# Designing an antibody Fv against (R)-specific enoyl-CoA hydratase

The target is (R)-specific enoyl-CoA hydratase: MNALNGYDYEDLQLGMTASFAKTITEADIELFAAASGDTNAVHLDEDFAKTTPFGGRIAHGMLTASVISAALANRLPGPGTIYLSQNVRFKAPVRPGETVQVTVTVTGLHPEKQRVALSTVGKVQDRIVVDGDALVMPTSAKPRMR

The starting Fv, numbered sequentially along each chain: VH: QVQLQESGPGLVKPSETLSLTCTVSGFIDSYYNYHWVRQAPGKGLEWLGVISSSGITEYNTPFTSRLTISVDTSKNQFSLKLSSVTAADTAVYYCARGRRRVLYHWGQGTLVTVSS VL: EIVLTQSPDFQSVTPKEKVTITCRASQSVEFALHWYQQKPDQSPKLLIKHVSQLHSGIPSRFSGSGSGTDFTLTINSLEAEDAATYYCQQTESDVVTFGQGTKLEIK

Computed backbone of the complex, before any changes:
């Protein structure tokens, strides 16, 4: 990761926004199952998944949510930020081959400990698949930078 | 206030190497990154590249084969070498420092002319 | 490479008027767009960072706006010392680029 990009706390303003998109492939689902240990057949076995209310394989909810982490860490605030907390609501399934676009928006600036609140919303096209809020701690500018 | 000062030869022959040094008042601060920017006479600004205090570099694409930026923290200096110069490399060369590539502090600039 | 195109290239301006300069990016730079002023025979000087954040010591008559691909620098009540060339810069890419510049002259 190139540490030369991103925002310091002092560079952030309410309403700043950024997005990040990730196409969720069958290979990604298999890798996530291996990494997480979540090998539920609804994610991996099409014949089994067809018997569920989903009617076919779906990505892990947490894999979908993981795209939020990429948006925060790669884009806004970007490299160097510390991810403190995240609440997540799973609104709709994501199927193999679909692209999740996450938009993050600065909703709160807390100067005492330089923490930043962001809304985090993931969509497939127009359909919200995951939403929630994050709390992060970006890097800080030095006082004499000005 | 920090000061940056470019130094080096003002005249360089074609095909030779342009070499400049920027001296930073105080110290090379790991909070900042250190940049070279040039401006041909009557033209706009052209970013050349950047170096961190630890020596990590990034160069503008057209210069990747000819440009070397280096840093010597013990001397409070960073340097530019541009090989195989032509008349097209005639410009005012600025050193600068910044955070997240926003350039907060600039040197005065030094004109380098490439001529026989 | 992200290309920044400024408009206009040149503008003759009258003191106390409102002046706007635009910068358009060939692709989204989000909020990573900054403005510099260069007076004749001087080094560039940072004016505005991250679209709209006025740098320390810059007069409040300067302001910036926009997002994504379209950005504007505004001088609300031009002063004679504002005669300069103005450059936008993007830092979204690892490779920094500048706009071609907009020259403001008095009169």
């Amino acid at each position: 990761m190139n540490a030369l990009n991103g925002y310091d706390y002092e560079d952030l303003q309410l309403g700043m926004t950024a997005s990040f998109a990730k196409t969720i492939t069958e290979a990604d689902i298999e890798l996530f199952a291996a990494a997480s240990g979540d090998t539920n057949a609804v994610h991996l076995d099409e014949d089994f998944a067809k018997t569920t209310p989903f009617g076919g394989r779906i990505a892990h909810g947490m894999l979908t949510a993981s795209v939020i982490s990429a948006a925060l860490a790669n884009r806004l605030p970007g490299p160097g930020t510390i991810y403190l907390s995240q609440n997540v609501r799973f609104k709709a399934p994501v199927r193999p081959g679909e692209t999740v676009q996450v938009t993050v928006t600065v909703t709160g600036l807390h100067p005492e400990k330089q923490r930043v609140a962001l809304s985090t919303v993931g969509k497939v096209q127009d359909r919200i698949v995951v939403d929630g809020d994050a709390l992060v701690m970006p890097t800080s500018a030095k006082p004499r930078m000005r | 206030q920090v000061q940056l000062q470019e130094s080096g030869p003002g005249l360089v022959k074609p095909s030779e190497t342009l070499s400049l040094t920027c001296t930073v008042s105080g110290f090379i601060d790991s909070y900042y990154n250190y940049h070279w920017v040039r401006q041909a006479p009557g033209k706009g600004l052209e970013w050349l590249g950047v170096i961190s205090s630890s020596g990590i570099t990034e160069y503008n694409t057209p210069f990747t084969s000819r440009l070397t930026i280096s840093v010597d923290t013990s001397k409070n200096q960073f340097s530019l070498k541009l090989s195989s110069v032509t008349a097209a490399d005639t410009a005012v060369y600025y050193c600068a420092r910044g955070r997240r590539r926003v350039l907060y502090h600039w040197g005065q600039g030094t004109l380098v002319t490439v001529s026989s | 490479e992200i290309v920044l195109t400024q408009s206009p290239d040149f503008q003759s301006v009258t003191p106390k008027e409102k002046v706007t300069i635009t910068c358009r990016a060939s692709q989204s730079v989000e909020f990573a767009l900054h403005w510099y002023q260069q007076k004749p025979d001087q080094s560039p000087k940072l004016l505005i960072k991250h679209v709209s954040q006025l740098h320390s010591g810059i007069p409040s008559r300067f302001s910036g706006s926009g997002s994504g691909t379209d950005f504007t620098l505004t001088i609300n009540s031009l002063e004679a010392e504002d005669a300069a060339t103005y450059y936008c810069q993007q830092t979204e890419s690892d490779v920094v680029t500048f706009g071609q510049g907009t020259k403001l002259e008095i009169k």

Every structure and binding outcome here comes from computation, not from experiment.

## VH R99F

The starting design has no reliable docked position, so the partners of VH Arg99, in CDR-H3, are unknown. Phenylalanine here is predicted to diminish binding. The variant also fails to dock convincingly, leaving no contacts to explain the result, and arginine stays.

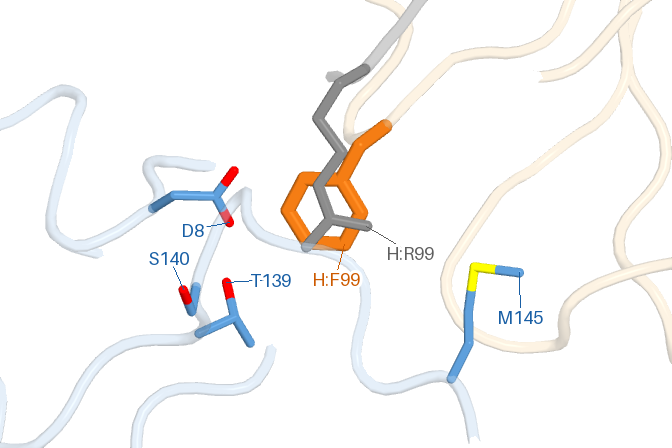
VH R99F with target Asp8, Thr139, Ser140 and Met145, showing the old side chain in gray, the new one in orange and target residues in blue. Each close-up shows one of several predicted models, with close polar atoms joined by dashes; a bond that most other predictions lack is treated as absent in the text.

## VH E58I

VH Glu58, in CDR-H2, likewise has no assignable contacts. Isoleucine is predicted to boost binding, making this the best design so far. The Fv now settles into a defined position, with VH Ile58 grazing target Asn2 and Leu4. A nonpolar side chain probably suits the leucine better than a carboxylate does.

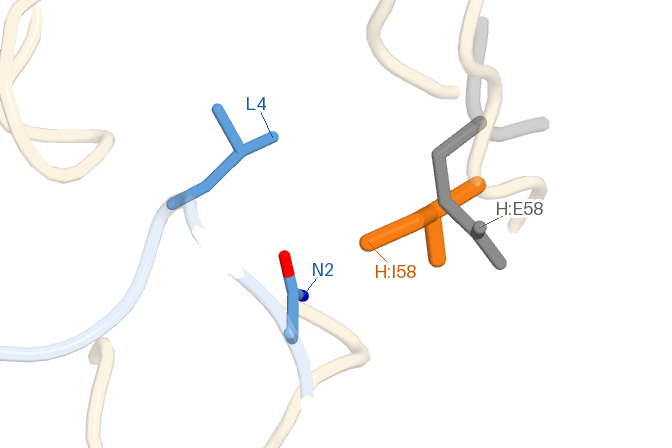
VH E58I with target Asn2 and Leu4.

## VH D29P/R100L and VL F31W

VH Asp29 forms a salt bridge with target Arg144, and VL Phe31 rests against target Met16. VH Arg100 pairs with target Asp8 and hydrogen-bonds to target Thr139 and the backbone of Ala3, Asn5 and Pro79.

Together the mutations are predicted to diminish binding sharply, and they are dropped. No dependable placement remains. Losing the arginine's polar network is a plausible cause, though the other mutations may contribute.

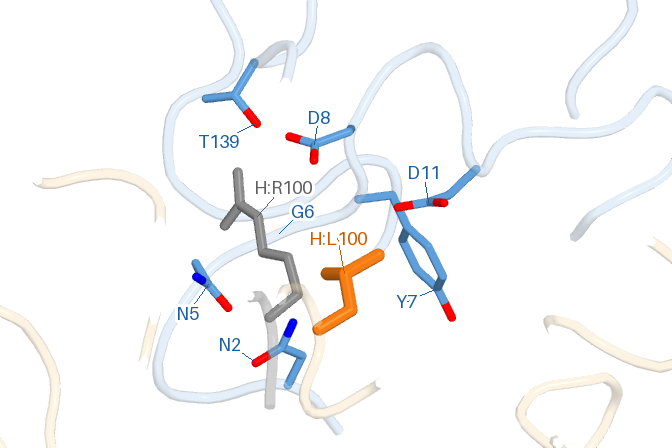
VH R100L with target Asn5, Gly6, Asp8 and Thr139.

## VH Y32V and VL A32Q

VH Tyr32 lies against target Arg144, while VL Ala32 just reaches target Tyr7. This pair is predicted to boost binding and is carried forward.

VL Gln32 presses against target Tyr7 and hydrogen-bonds to the Gly6 backbone, whereas VH Val32 only brushes target Met145. New hydrogen bonds also link VH Tyr31 to the target Ser140 backbone and VL His50 to target Asp11. Glutamine's longer, polar reach may explain the gain, but this variant does not isolate it.

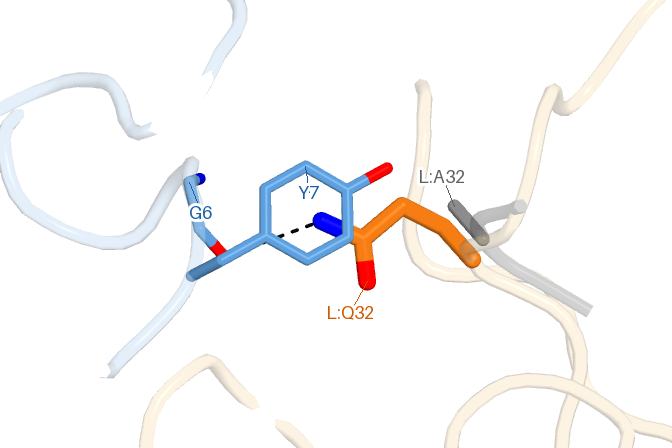
VL A32Q with target Gly6 and Tyr7.

## VH Y31R/R97N

VH Tyr31 hydrogen-bonds to the backbone of target Ser140 and Ala141, and VH Arg97 skims target Arg144. The mutations are predicted to diminish binding, so neither is kept.

VH Arg31 bonds to the target Arg144 backbone instead, and VH Asn97 finds no lasting partner. Hydrogen bonds from VH Arg99 to target Thr139 and from VL His50 to target Asp11 disappear, perhaps outweighing the new contact.

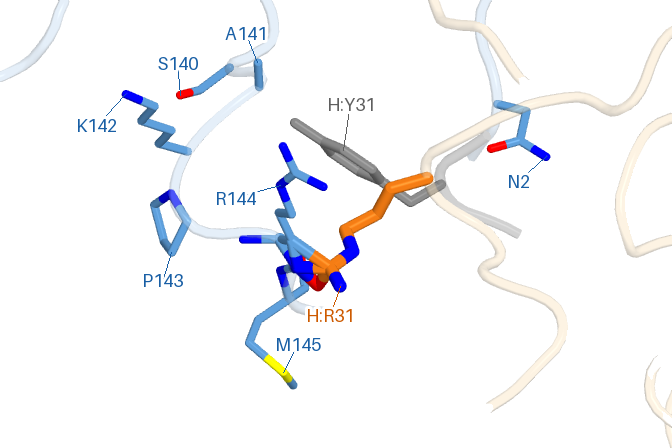
VH Y31R with target Ser140, Ala141 and Arg144.

## VH F27Q/V50W/R100Y

VH Phe27 lightly touches target Arg144, VH Val50 meets target Leu4, and VH Arg100 holds its network around target Asp8. Changing all three is predicted to diminish binding greatly, and the variant is discarded. It has no reliable docked position. Lost charge at VH position 100 or crowding by tryptophan could be responsible.

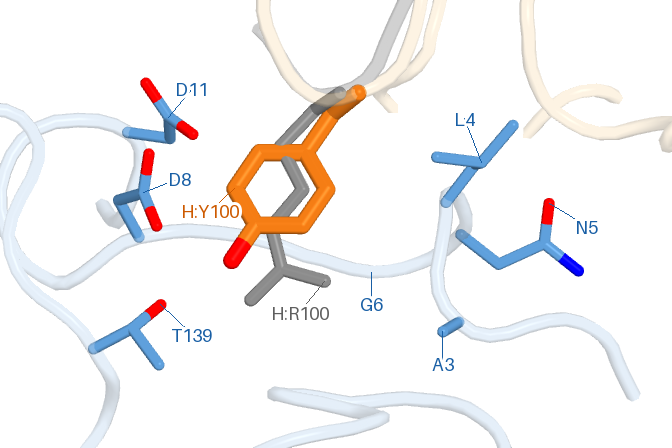
VH R100Y, laid onto the earlier design's pose, with target Asn5, Gly6, Asp8 and Thr139.

## VH Y104R and VL Q32G

VH Tyr104 sits against target Met145, and VL Gln32 engages target Gly6 and Tyr7. The replacements are predicted to diminish binding and are set aside.

VH Arg104 makes no persistent contact, while VL Gly32 loses the bond to target Gly6 and scarcely reaches Tyr7. Both mutations give up packing, so either may account for the decline.

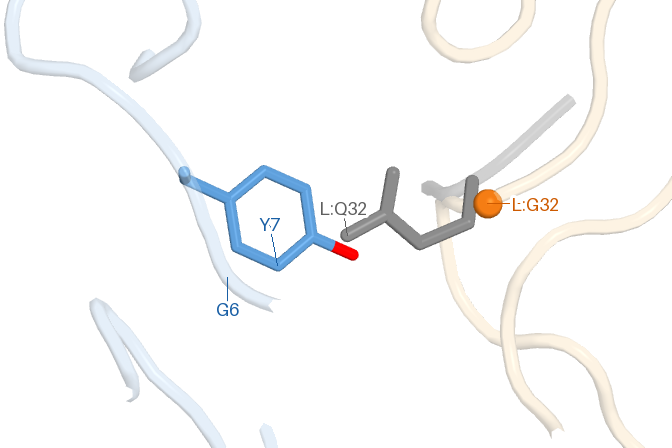
VL Q32G with target Gly6 and Tyr7.

## VH R100K

This mutation keeps the positive charge of VH Arg100, the partner of target Asp8, Thr139 and nearby backbone. Lysine is predicted to boost binding and joins the best design so far.

VH Lys100 bonds to the backbone of target Ala3 and Asn5 and lies against Gly6 and Asp8. The VL Phe31 backbone gains a hydrogen bond to target Tyr7. The smaller cation may fit more easily, but the salt bridge and several hydrogen bonds are lost, so contacts alone do not explain the gain.

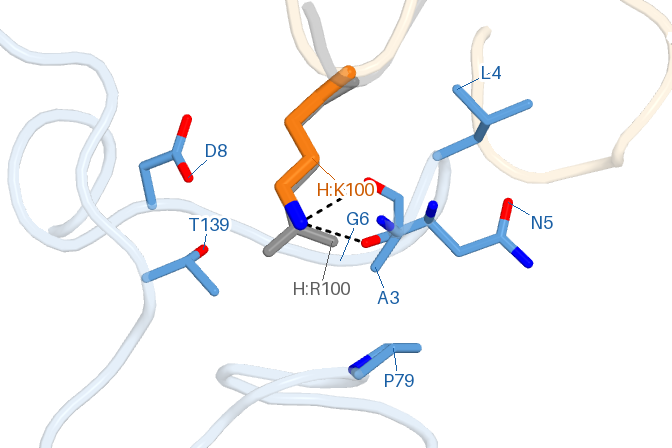
VH R100K with target Ala3, Asn5, Gly6 and Asp8.

## VH K100E

Here the charge of VH Lys100, beside target Gly6 and Asp8, is reversed. The mutation is predicted to diminish binding severely, and lysine stays. The Fv no longer docks convincingly, probably because glutamate repels target Asp8 and cannot donate hydrogen bonds to backbone carbonyls.

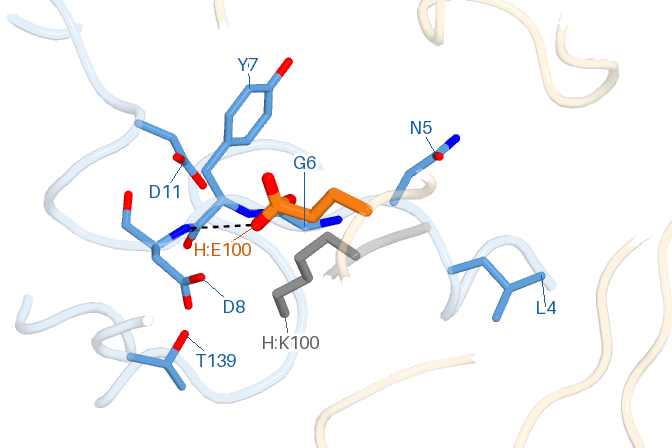
VH K100E with target Asn5, Gly6, Asp8 and Asp11.

## VL Q32D

VL Gln32 bonds to the target Gly6 backbone and leans on Tyr7. Aspartate is predicted to diminish binding steeply and is not kept.

VL Asp32 touches and hydrogen-bonds to target Tyr7 but loses the Gly6 bond. VL Phe31 also loses its hold on target Tyr7, as does VH Lys100 on target Asp8. This site seems to prefer a longer, neutral hydrogen-bond donor.

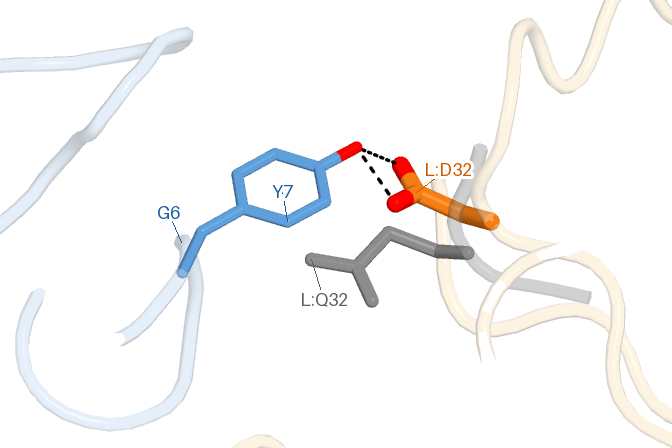
VL Q32D with target Gly6 and Tyr7.

## VH S52R/R97K and VL D94I

VH Ser52 has no stable partner, VH Arg97 grazes target Arg144 and Met145, and VL Asp94 hydrogen-bonds to target Asn5. Predicted to diminish binding, the combination is dropped.

VH Arg52 reaches target Leu4, but VH Lys97 and VL Ile94 make no lasting contact. Losing the aspartate's hydrogen bond may matter, although its share cannot be separated.

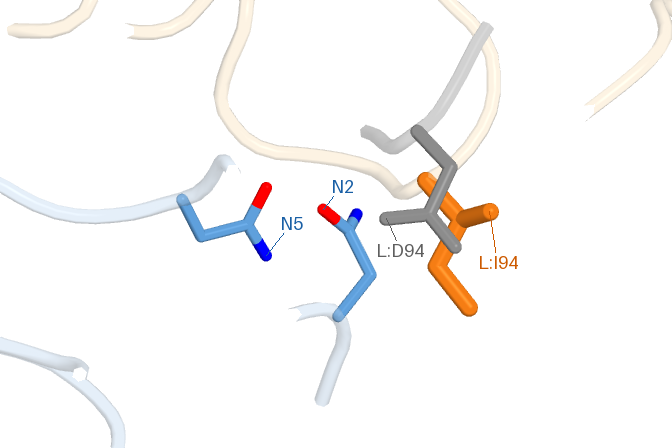
VL D94I with target Asn2 and Asn5.

## VL F31V

VL Phe31, in CDR-L1, covers target Tyr7, Met16 and Thr17, and its backbone bonds to that tyrosine. Valine is predicted to diminish binding strongly, so phenylalanine remains.

VL Val31 still meets target Tyr7 and Met16 but loses Thr17 and the hydrogen bond. A small branched side chain apparently cannot span the patch as the ring does.

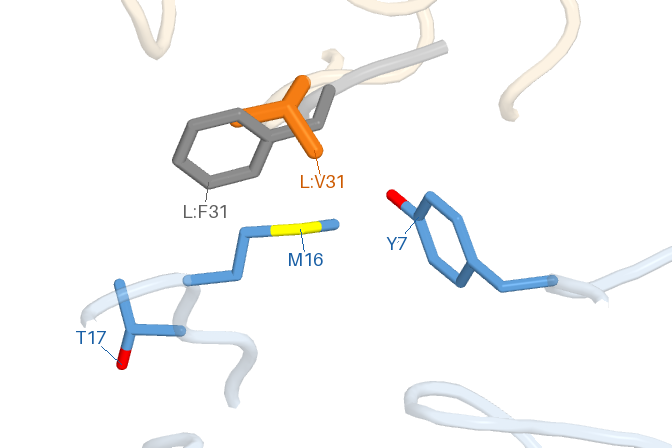
VL F31V with target Tyr7, Met16 and Thr17.

## VH R101L and VL S52N/E92F

VH Arg101 contacts target Leu4 and hydrogen-bonds to Asn5. VL Ser52 bonds to target Gln13, and VL Glu92 forms a salt bridge with target Arg75. The set is predicted to boost binding greatly, giving a new best design so far.

VH Leu101 nestles against target Leu4 and Asn5, while VL Asn52 only skims target Gln13. VL Phe92 lies against target Arg75, and its backbone bonds to target Asn5. VH Lys100 gains bonds to target Thr139 and the Pro79 backbone. Nonpolar packing may more than repay the lost polar contacts, but no single mutation can be credited.

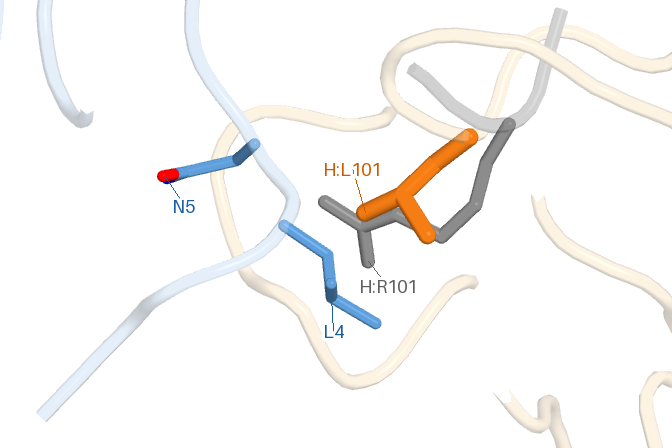
VH R101L with target Leu4 and Asn5.

## VL E30V/K49H

VL Glu30 touches target Ala18 and bonds to the Ser19 backbone, while the framework residue VL Lys49 brushes target Asp11. These mutations are predicted to diminish binding sharply and are discarded.

VL Val30 keeps the target Ala18 contact without the hydrogen bond, and VL His49 still brushes target Asp11. The missing bond, or less positive charge near that aspartate, could explain the drop.

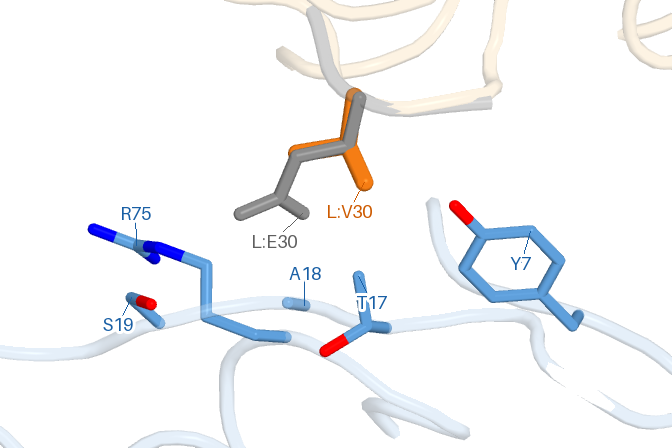
VL E30V with target Ala18, Ser19 and Arg75.

## VH K100L and VL F92Y

VH Lys100 bonds to target Thr139 and the backbone of Asn5 and Pro79, and VL Phe92 rests on target Arg75. The pair is predicted to diminish binding by a wide margin, and neither is kept.

VL Tyr92 adds hydrogen bonding to target Arg75. VH Leu100 lies along target Asn5 through Asp8 but makes none of lysine's hydrogen bonds. Loss of the cation is the likelier cause, though it is not isolated here.

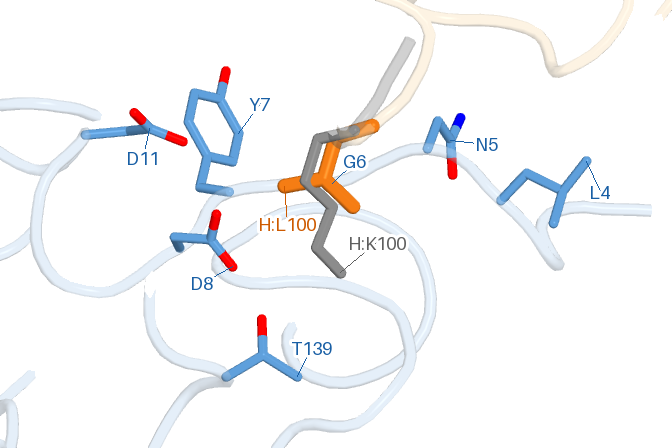
VH K100L with target Asn5, Gly6, Tyr7, Asp8 and Thr139.

## VH K100D

Besides making those hydrogen bonds, VH Lys100 runs alongside target Gly6, Tyr7 and Asp8. Aspartate is predicted to diminish binding severely, so lysine is retained. VH Asp100 bonds to the target Asp8 backbone, but its charge sits close to the carboxylates of target Asp8 and Asp11, which suggests repulsion.

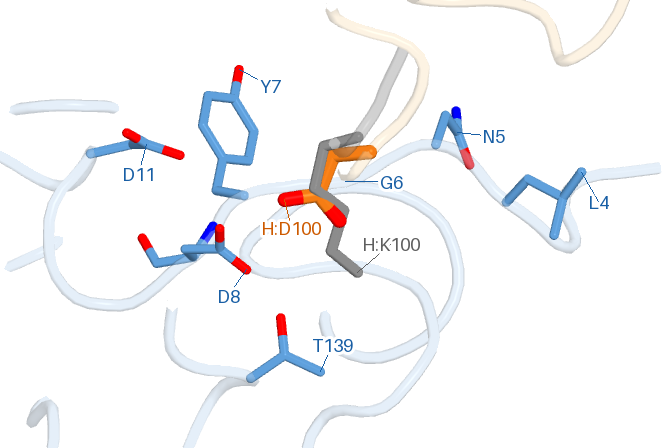
VH K100D with target Gly6, Tyr7, Asp8 and Asp11.

## VH D29L

VH Asp29, in CDR-H1, forms a salt bridge with target Arg144. Leucine is predicted to leave binding about the same, and aspartate stays. VH Leu29 has no consistent contact, implying that this salt bridge contributes little.

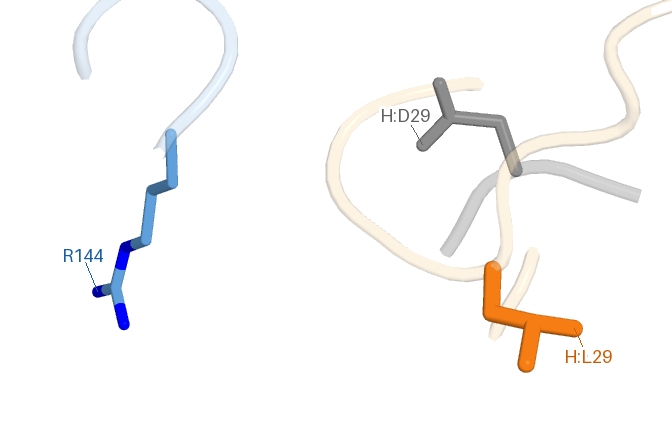
VH D29L with target Arg144.

## The design with VH Y32V/E58I/R100K/R101L and VL A32Q/S52N/E92F

The best design overall has a confidently modelled interface, and its mutations are predicted to boost binding far above that of the starting Fv.

Its sequence: VH: QVQLQESGPGLVKPSETLSLTCTVSGFIDSYVNYHWVRQAPGKGLEWLGVISSSGITIYNTPFTSRLTISVDTSKNQFSLKLSSVTAADTAVYYCARGRKLVLYHWGQGTLVTVSS VL: EIVLTQSPDFQSVTPKEKVTITCRASQSVEFQLHWYQQKPDQSPKLLIKHVNQLHSGIPSRFSGSGSGTDFTLTINSLEAEDAATYYCQQTFSDVVTFGQGTKLEIK

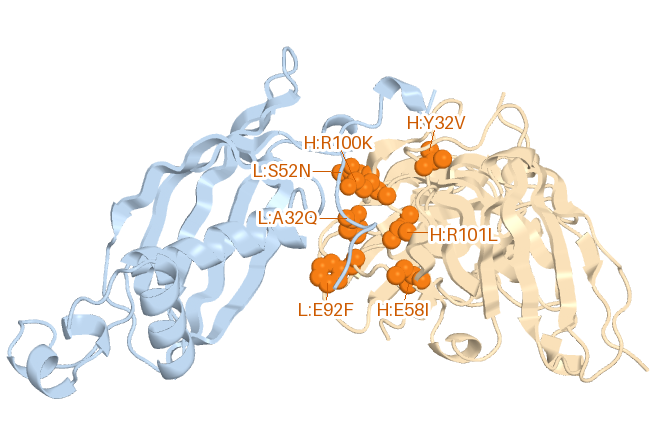
The final complex, with the target in pale blue, the binder in pale orange and side chains that differ from the start as orange spheres.

## What this target wants from a binder

The predictions most clearly favor a positive hydrogen-bond donor at VH position 100, beside target Asp8, with lysine ahead of arginine. They also favor an aromatic ring at VL position 31, across target Tyr7, Met16 and Thr17, and glutamine at VL position 32, reaching the target Gly6 backbone. VH Arg99 supplies a modelled salt bridge to target Asp8.

Around this core, with support mostly from combined mutations, they favor aliphatic residues at VH positions 50, 58 and 101 around target Leu4. Aromatic residues appear to suit VL position 92, against target Arg75, and VH position 104, against target Met145. VL Glu30 and Asp94 provide hydrogen bonds to the target backbone.

The predictions argue against acidic residues at VH position 100, aspartate at VL position 32 and shrinking VL Phe31 to valine. Leucine and tyrosine at VH position 100 also look unfavorable, although they appear only alongside other mutations.